Engineer: The target is a HEAT repeat domain-containing protein from Bacillota.

Target sequence: MELIQEYLSLVTDVVFPKEFSEKAYFADFSKEHNRKVTRMRKIAAEIEQKYPELKSEFCKMLSHENAGVRIWVAHHVLEVMNCDKSYRKAALKEIRNQARTDKTANGFGEKVWLKEWYKSHPKDRWI

Starting minibinder sequence: MESRRERRRREIREEIAQIRKDLVFYEELPPLDPNPDEPGGKMKEYIIEGLEEELEKLLKELAQ

Structure prediction before any mutation:
Amino acid sequence: MELIQEYLSLVTDVVFPKEFSEKAYFADFSKEHNRKVTRMRKIAAEIEQKYPELKSEFCKMLSHENAGVRIWVAHHVLEVMNCDKSYRKAALKEIRNQARTDKTANGFGEKVWLKEWYKSHPKDRWI
Amino acid sequence: MESRRERRRREIREEIAQIRKDLVFYEELPPLDPNPDEPGGKMKEYIIEGLEEELEKLLKELAQ
Repeated sequence: MELIQEYLSLVTDVVFPKEFSEKAYFADFSKEHNRKVTRMRKIAAEIEQKYPELKSEFCKMLSHENAGVRIWVAHHVLEVMNCDKSYRKAALKEIRNQARTDKTANGFGEKVWLKEWYKSHPKDRWI
Repeated sequence: MESRRERRRREIREEIAQIRKDLVFYEELPPLDPNPDEPGGKMKEYIIEGLEEELEKLLKELAQ
């Protein structure tokens, strides 16, 4: 459970500020963001490779109350983990839902992500 | 009294203004993702692309 708790701590701390006041803050923000995202991806990969018994618990975070948690989990389920079809379907549903409903810049990003994902994974259009 | 068309045009202008602010913000960010070979690793570029596509759509609608 330590890996999943670490992932949750990291993902809840991955937040885009609406404004930056200084150029140096931009560089520090980017480094911290990349460090957190890199560690989150490594956790997902470690669960896939070494702790497959944790995959069901990881995928339960697709139902988390926090949309930021759900979207990051959904991306890692699809991109990093070899999850069964039901989890892949739930992850794609979450990304499609946020692409449709999130009116911020992130929602437009998810729309483009889906377009690119379907180009390389055309069978996923049907799940 | 603002007509339905005038309200829609005002809302479009407000959306355009917000998208332009977001584009300035995201285009000035340093690279955010250490793994550009995966779809999730290109999220900054996808956000910029999506904002640009919506901006073009709204500008065309406003020109009508």

Analyst: Every structure and binding outcome here is predicted rather than measured.

Engineer: What does G40S/E49D do, in the binder's loop and second helix?

Analyst: It is predicted to leave binding about the same, so the starting design remains the reference. Ser40 keeps the backbone hydrogen bond to target Glu79. The shorter Asp49 loses a salt bridge to target Lys115 but also escapes the like charge of Glu116, effects that may cancel.

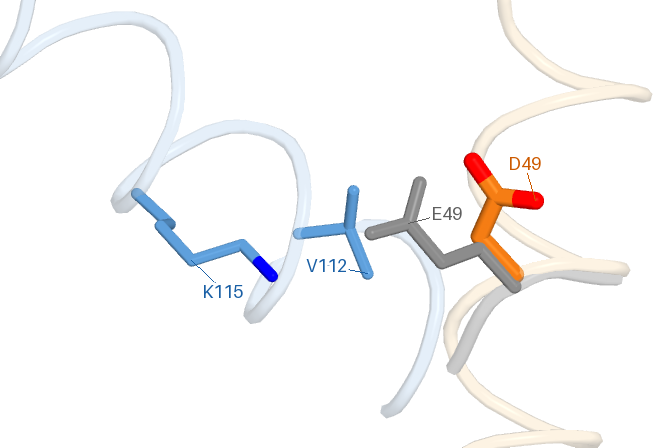
E49D beside target Val112 and Lys115, with the old side chain gray, the new one orange and target residues blue. Throughout, dashed lines are the polar contacts of just the one model drawn; the text counts only contacts that most of the models share.

Engineer: And E49R/E53Y, both in the second helix?

Analyst: This variant is predicted to bind better and becomes the reference. Arg49 still rests on target Val112 and turns the repulsion with Glu116 into a salt bridge. Tyr53 makes no lasting contact, and both positions give up their bridges to target Lys115. The new charge pairing plausibly outweighs that loss, though the replacements come together.

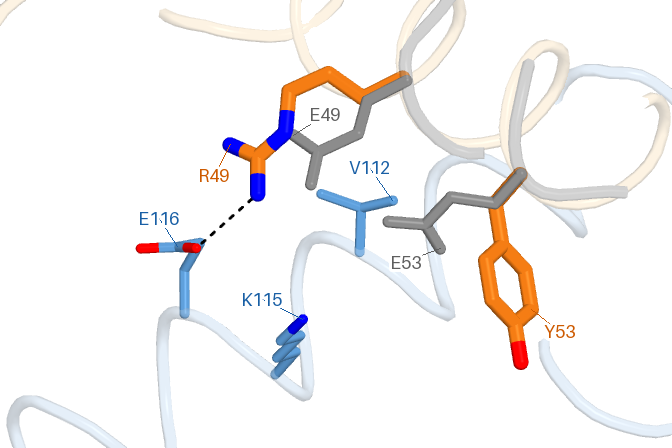
E49R/E53Y with target Val112, Lys115 and Glu116.

Engineer: What about F25Y/R49Y, one in each helix?

Analyst: It is predicted to weaken binding greatly. Binder Phe25 sits among target Phe16, Phe20 and Phe26, whereas Tyr25 keeps only Phe26, perhaps because its hydroxyl suits that oily patch poorly. Tyr49 retains target Val112 but has no charge to pair with Glu116.

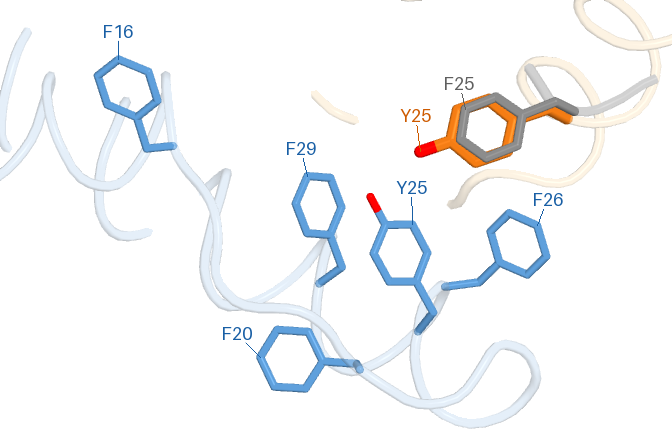
F25Y among target Phe16, Phe20, Tyr25, Phe26 and Phe29.

Engineer: How does P39G/Y46W fare?

Analyst: It is predicted to bind worse. In the loop, Gly39 loses proline's contacts with target Glu79 and Trp113 and probably adds flexibility. In the second helix, Trp46 still meets target Val112 and Trp113 but loses Glu116, despite its larger ring system.

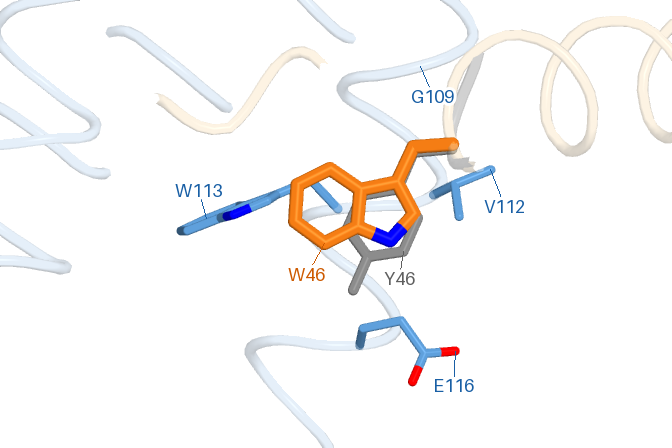
Y46W with target Gly109, Val112, Trp113 and Glu116.

Engineer: What happens with M43L/L51M in the second helix?

Analyst: Weaker binding is predicted. Met43 reaches target Phe16, His33 and Trp72, while the shorter, branched leucine reaches only Trp72. Met51 preserves the contacts with target Ala105 and Phe108, so the visible loss is at position 43, though either replacement could contribute.

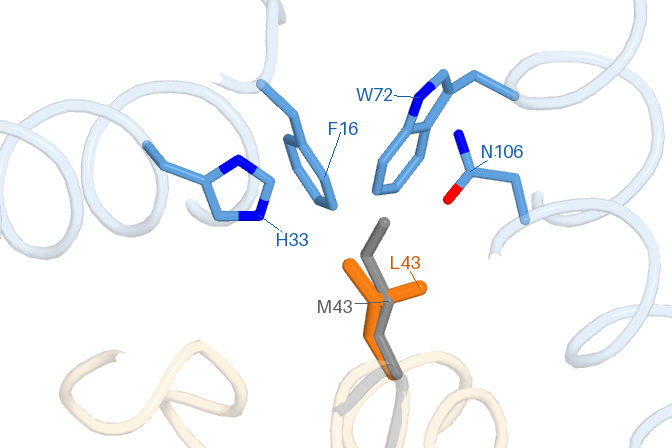
M43L near target Phe16, His33, Trp72 and Asn106.

Engineer: And D33Y/L51M?

Analyst: This pair is also predicted to bind worse. In the loop, Tyr33 leans on target Val37, but the backbone hydrogen bond to Asn34 disappears. Binder Met43 also loses target Phe16 and Trp72. Met51 again keeps leucine's partners, yet its presence in both variants means it may not be harmless.

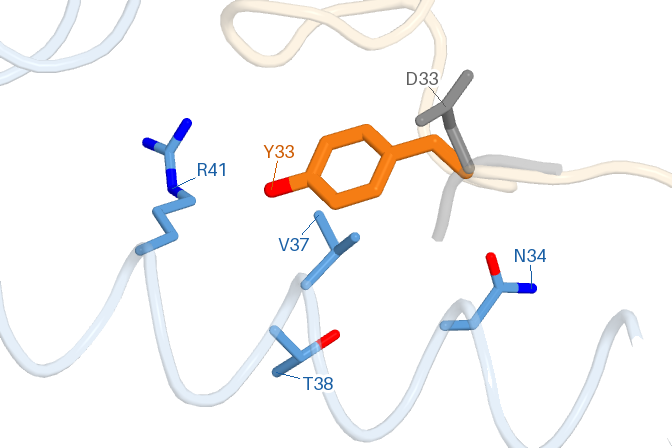
D33Y beside target Asn34, Val37, Thr38 and Arg41.

Engineer: What do the aromatic replacements L32Y/M43W do?

Analyst: They are predicted to weaken binding. Loop residue Tyr32 keeps target His33 but loses Phe16, Ser30 and the backbone hydrogen bond to Asn34. Trp43 leaves methionine's partners for target Asn106, Gly109 and Glu110. The rings may be too bulky to sit where the old side chains do.

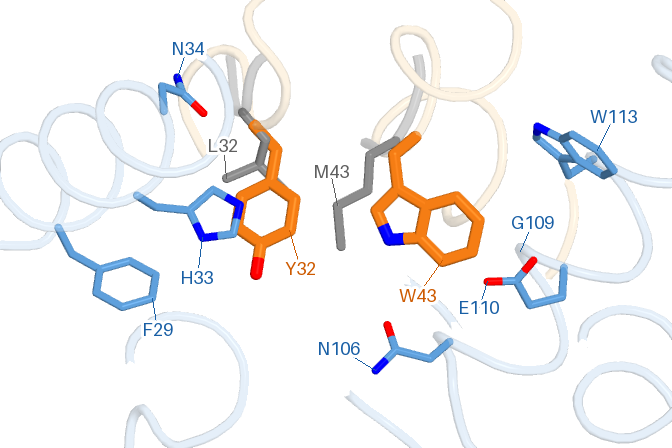
L32Y/M43W with target residues including His33, Asn34, Asn106, Gly109 and Glu110.

Engineer: What about I19E/D22V in the first helix?

Analyst: That variant is predicted to bind worse. Ile19 lies against target Phe108, which Glu19 only grazes, and a carboxylate is probably a poor partner for that nonpolar ring. Val22, like the aspartate, hardly reaches target Ala105, so it offers little apparent compensation.

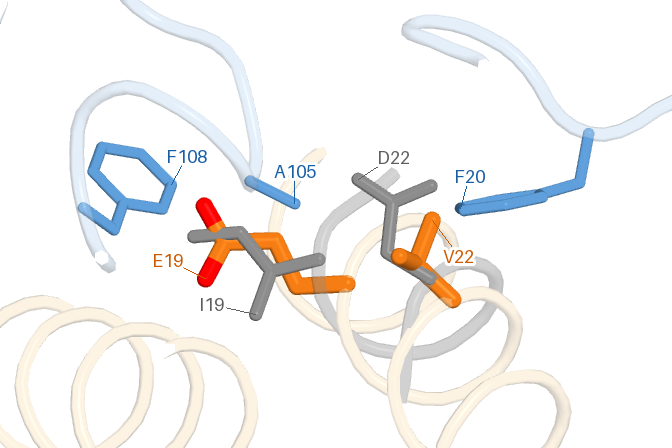
I19E/D22V near target Phe20, Ala105 and Phe108.

Engineer: How about P30A/M43R, in the loop and second helix?

Analyst: It is predicted to strengthen binding, and both replacements join the reference. Arg43 keeps target Trp72, trades Phe16 and His33 for His75, and forms a salt bridge with Glu110. Its long stem and charged tip seem suited to this aromatic and acidic site. Ala30 gives up proline's contacts with target Phe26, Ala27 and Ser30, but binder Pro31 settles against target Ser30 and His33, and binder Pro39 gains a backbone hydrogen bond to target Arg41. Neither replacement can take sole credit.

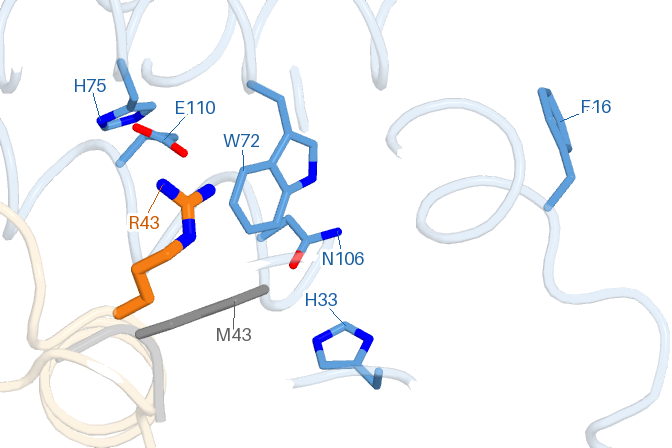
M43R with target residues including Trp72, His75 and Glu110.

Engineer: What follows from E28T/A30H, where the first helix meets the loop?

Analyst: Much weaker binding is predicted. Neither old residue has a steady contact, and both new ones merely brush target Phe26. The binder shifts, however. Its Leu32 and Pro34 let go of target Asn34, and new hydrogen bonds from its Asn35 and Asp37 to target Asn34 and Thr38 apparently fail to compensate.

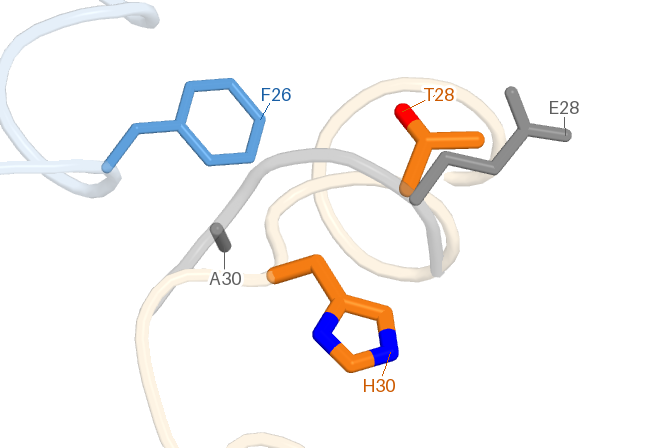
E28T/A30H near target Phe26, with the old binder laid onto the new pose.

Engineer: And F25A/L32Q?

Analyst: It is predicted to bind worse, again with a shifted pose. Ala25 makes fuller contact with target Phe26 than the phenylalanine now does, but Gln32 lacks the backbone hydrogen bond to target Asn34. Binder Pro31 and Pro34 also lose contacts, suggesting that the loop is unseated.

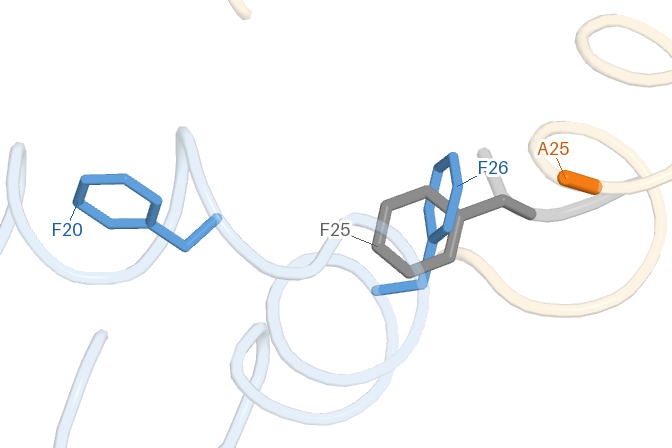
F25A beside target Phe20 and Phe26.

Engineer: What about F25A/G41S, with a different loop replacement?

Analyst: This one is predicted to bind far worse. Ala25 loses a light touch on target Phe26, and Ser41 only skims target Arg41. The loop gains some contacts, but its Pro31 leaves target Ser30 and His33, and its Pro39 loses the hydrogen bond to target Arg41. Glycine may allow a loop shape that serine disfavors.

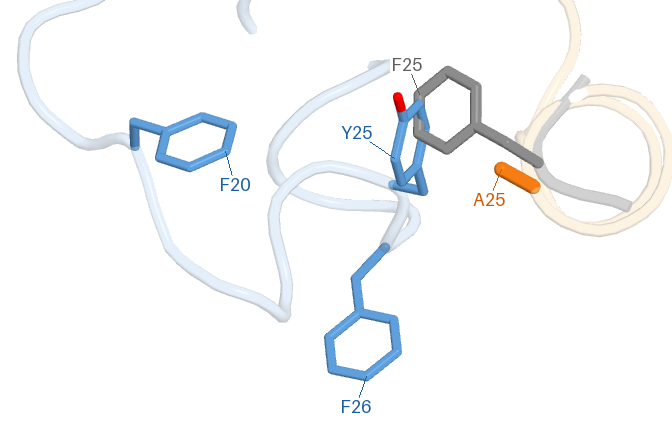
F25A with target Phe20, Tyr25 and Phe26.

Engineer: And F25A/E28T, both in the first helix?

Analyst: It is predicted to weaken binding sharply. Neither position has much target contact to lose, so direct contacts explain little. Binder Pro31 again loses target Ser30, and binder Pro39 its bond to target Arg41, hinting that this helix helps position the loop.

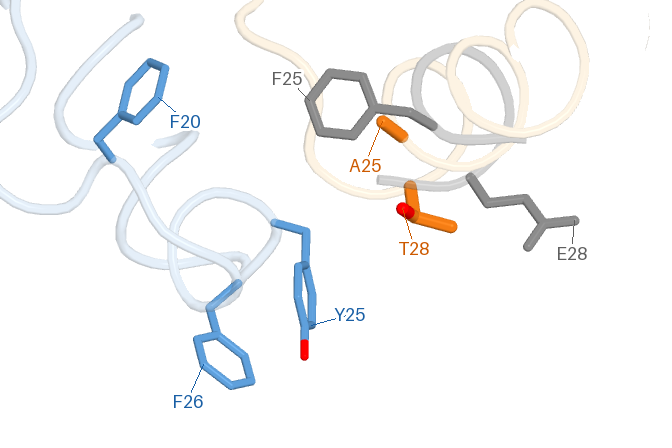
F25A/E28T near target Phe20, Tyr25 and Phe26.

Engineer: What does P39W/G50A do?

Analyst: The variant is predicted to bind far worse, and it cannot be placed reliably on the target. In the reference, Pro39 bonds through its backbone to target Arg41 and rests on Glu79, while Gly50 in the second helix grazes target Phe108 and Val112. Either site may lack room for more bulk, but the new contacts are unknown.

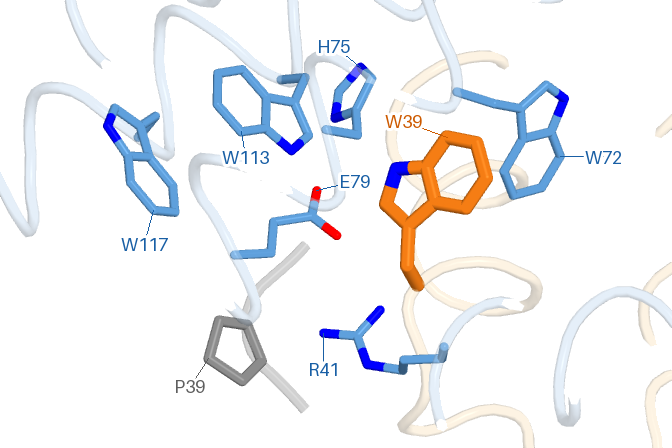
P39W laid onto the earlier design's pose, near target Arg41, Glu79, Trp113 and Trp117.

Engineer: How does L32Q/Y53E compare?

Analyst: Predicted binding is about unchanged, and the reference stays. Gln32 keeps the backbone hydrogen bond to target Asn34 here, so that bond does not require leucine. Glu53 restores the salt bridge to target Lys115 that tyrosine lacks, with no clear net benefit for the pair.

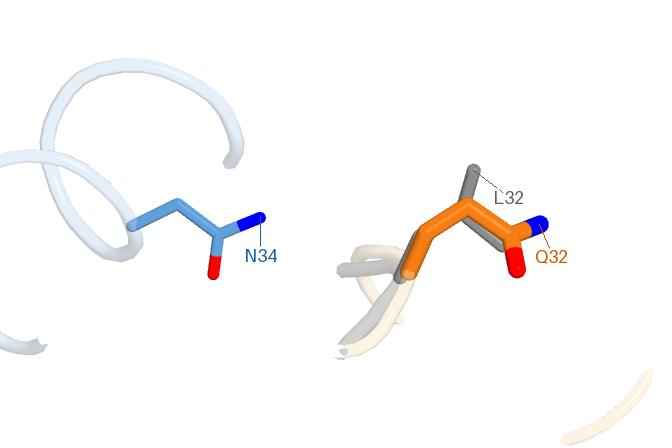
L32Q beside target Asn34.

Engineer: What about L32F/L51A?

Analyst: It is predicted to bind much worse. Leu51 covers target Ala105 and Phe108, whereas the small Ala51 scarcely reaches Phe108. Phe32 loses the backbone hydrogen bond to target Asn34, and binder Pro39 its bond to target Arg41. Lost nonpolar contact and a disturbed loop may both matter.

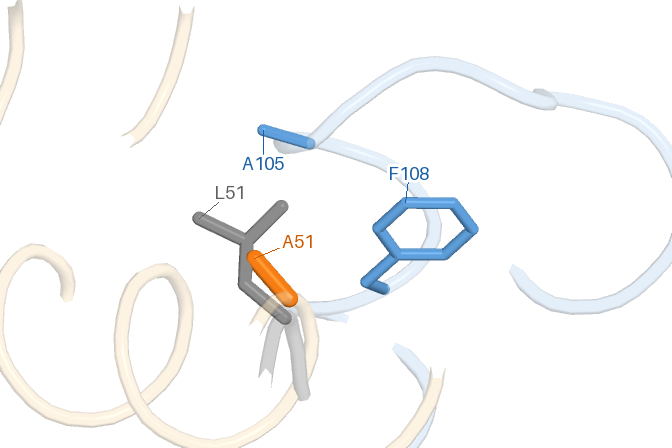
L51A with target Ala105 and Phe108.

Engineer: And the charge reversals R49E/E54R in the second helix?

Analyst: They are predicted to weaken binding greatly. Glu49 gains a salt bridge to target Lys115 but faces Glu116 with a like charge again. Arg54 stays against target Phe108, although binder Leu51 loses that ring. This fits a preference for positive charge at position 49, without isolating it.

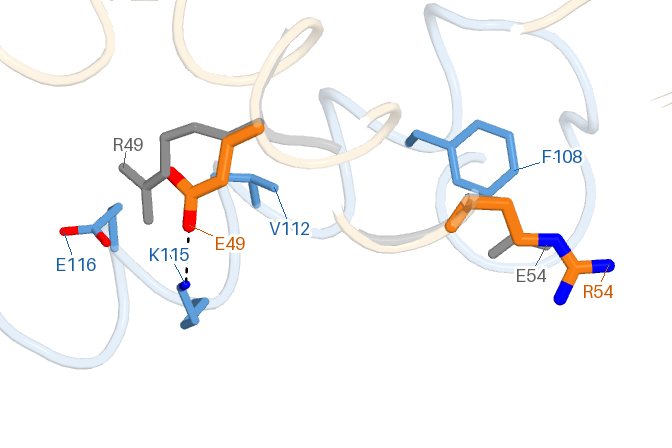
R49E/E54R with target Phe108, Val112, Lys115 and Glu116.

Engineer: What happens with P39Y/G50W?

Analyst: Far weaker binding is predicted, with no trustworthy placement from which to read contacts. As with P39W/G50A, the proline beside target Arg41 and Glu79 is removed while binder position 50 grows. An altered loop, crowding near target Phe108 and Val112, or both could be responsible.

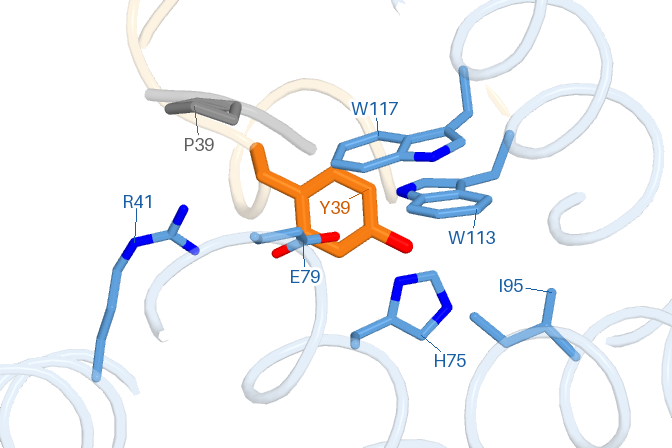
P39Y laid onto the earlier design's pose, near target Arg41, His75, Glu79 and Trp113.

Engineer: Which design is best overall?

Analyst: The one carrying P30A/M43R/E49R/E53Y. It is predicted to bind far better than the start, with a confidently modelled interface.

Its sequence: MESRRERRRREIREEIAQIRKDLVFYEELAPLDPNPDEPGGKRKEYIIRGLEYELEKLLKELAQ

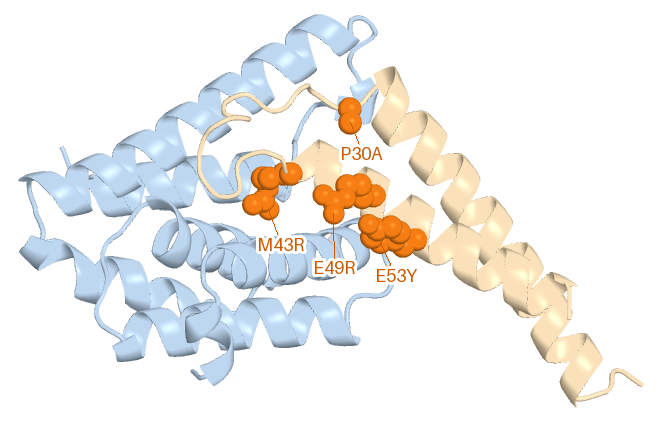
The final complex, with the target pale blue, the binder pale orange and side chains that differ from the start as orange spheres.

Engineer: What does this target want from a binder?

Analyst: The predictions favor nonpolar contact combined with well-placed positive charge. Binder Ile19, Tyr26, Ile47 and Leu51 cover the patch at target Ala105 and Phe108, and binder Tyr46 lies across target Val112, Trp113 and Glu116. Arginine appears to suit binder positions 43 and 49, resting on target Trp72 and Val112 while pairing with Glu110 and Glu116, respectively.

They also favor a loop that keeps its shape, with binder Pro31 against target Ser30 and His33, and backbone hydrogen bonds from binder positions 32 and 39 to target Asn34 and Arg41. Binder Phe25, Glu28 and Gly41 seem worth keeping despite little direct contact, while Gln32 and Glu53 are tolerated together.

Because replacements come in pairs, individual preferences remain inferences. The predictions disfavor binders with aromatic bulk in the loop or at position 43, an acid at 19, a larger residue at 50, a small one at 51, or the loss of arginine at 49.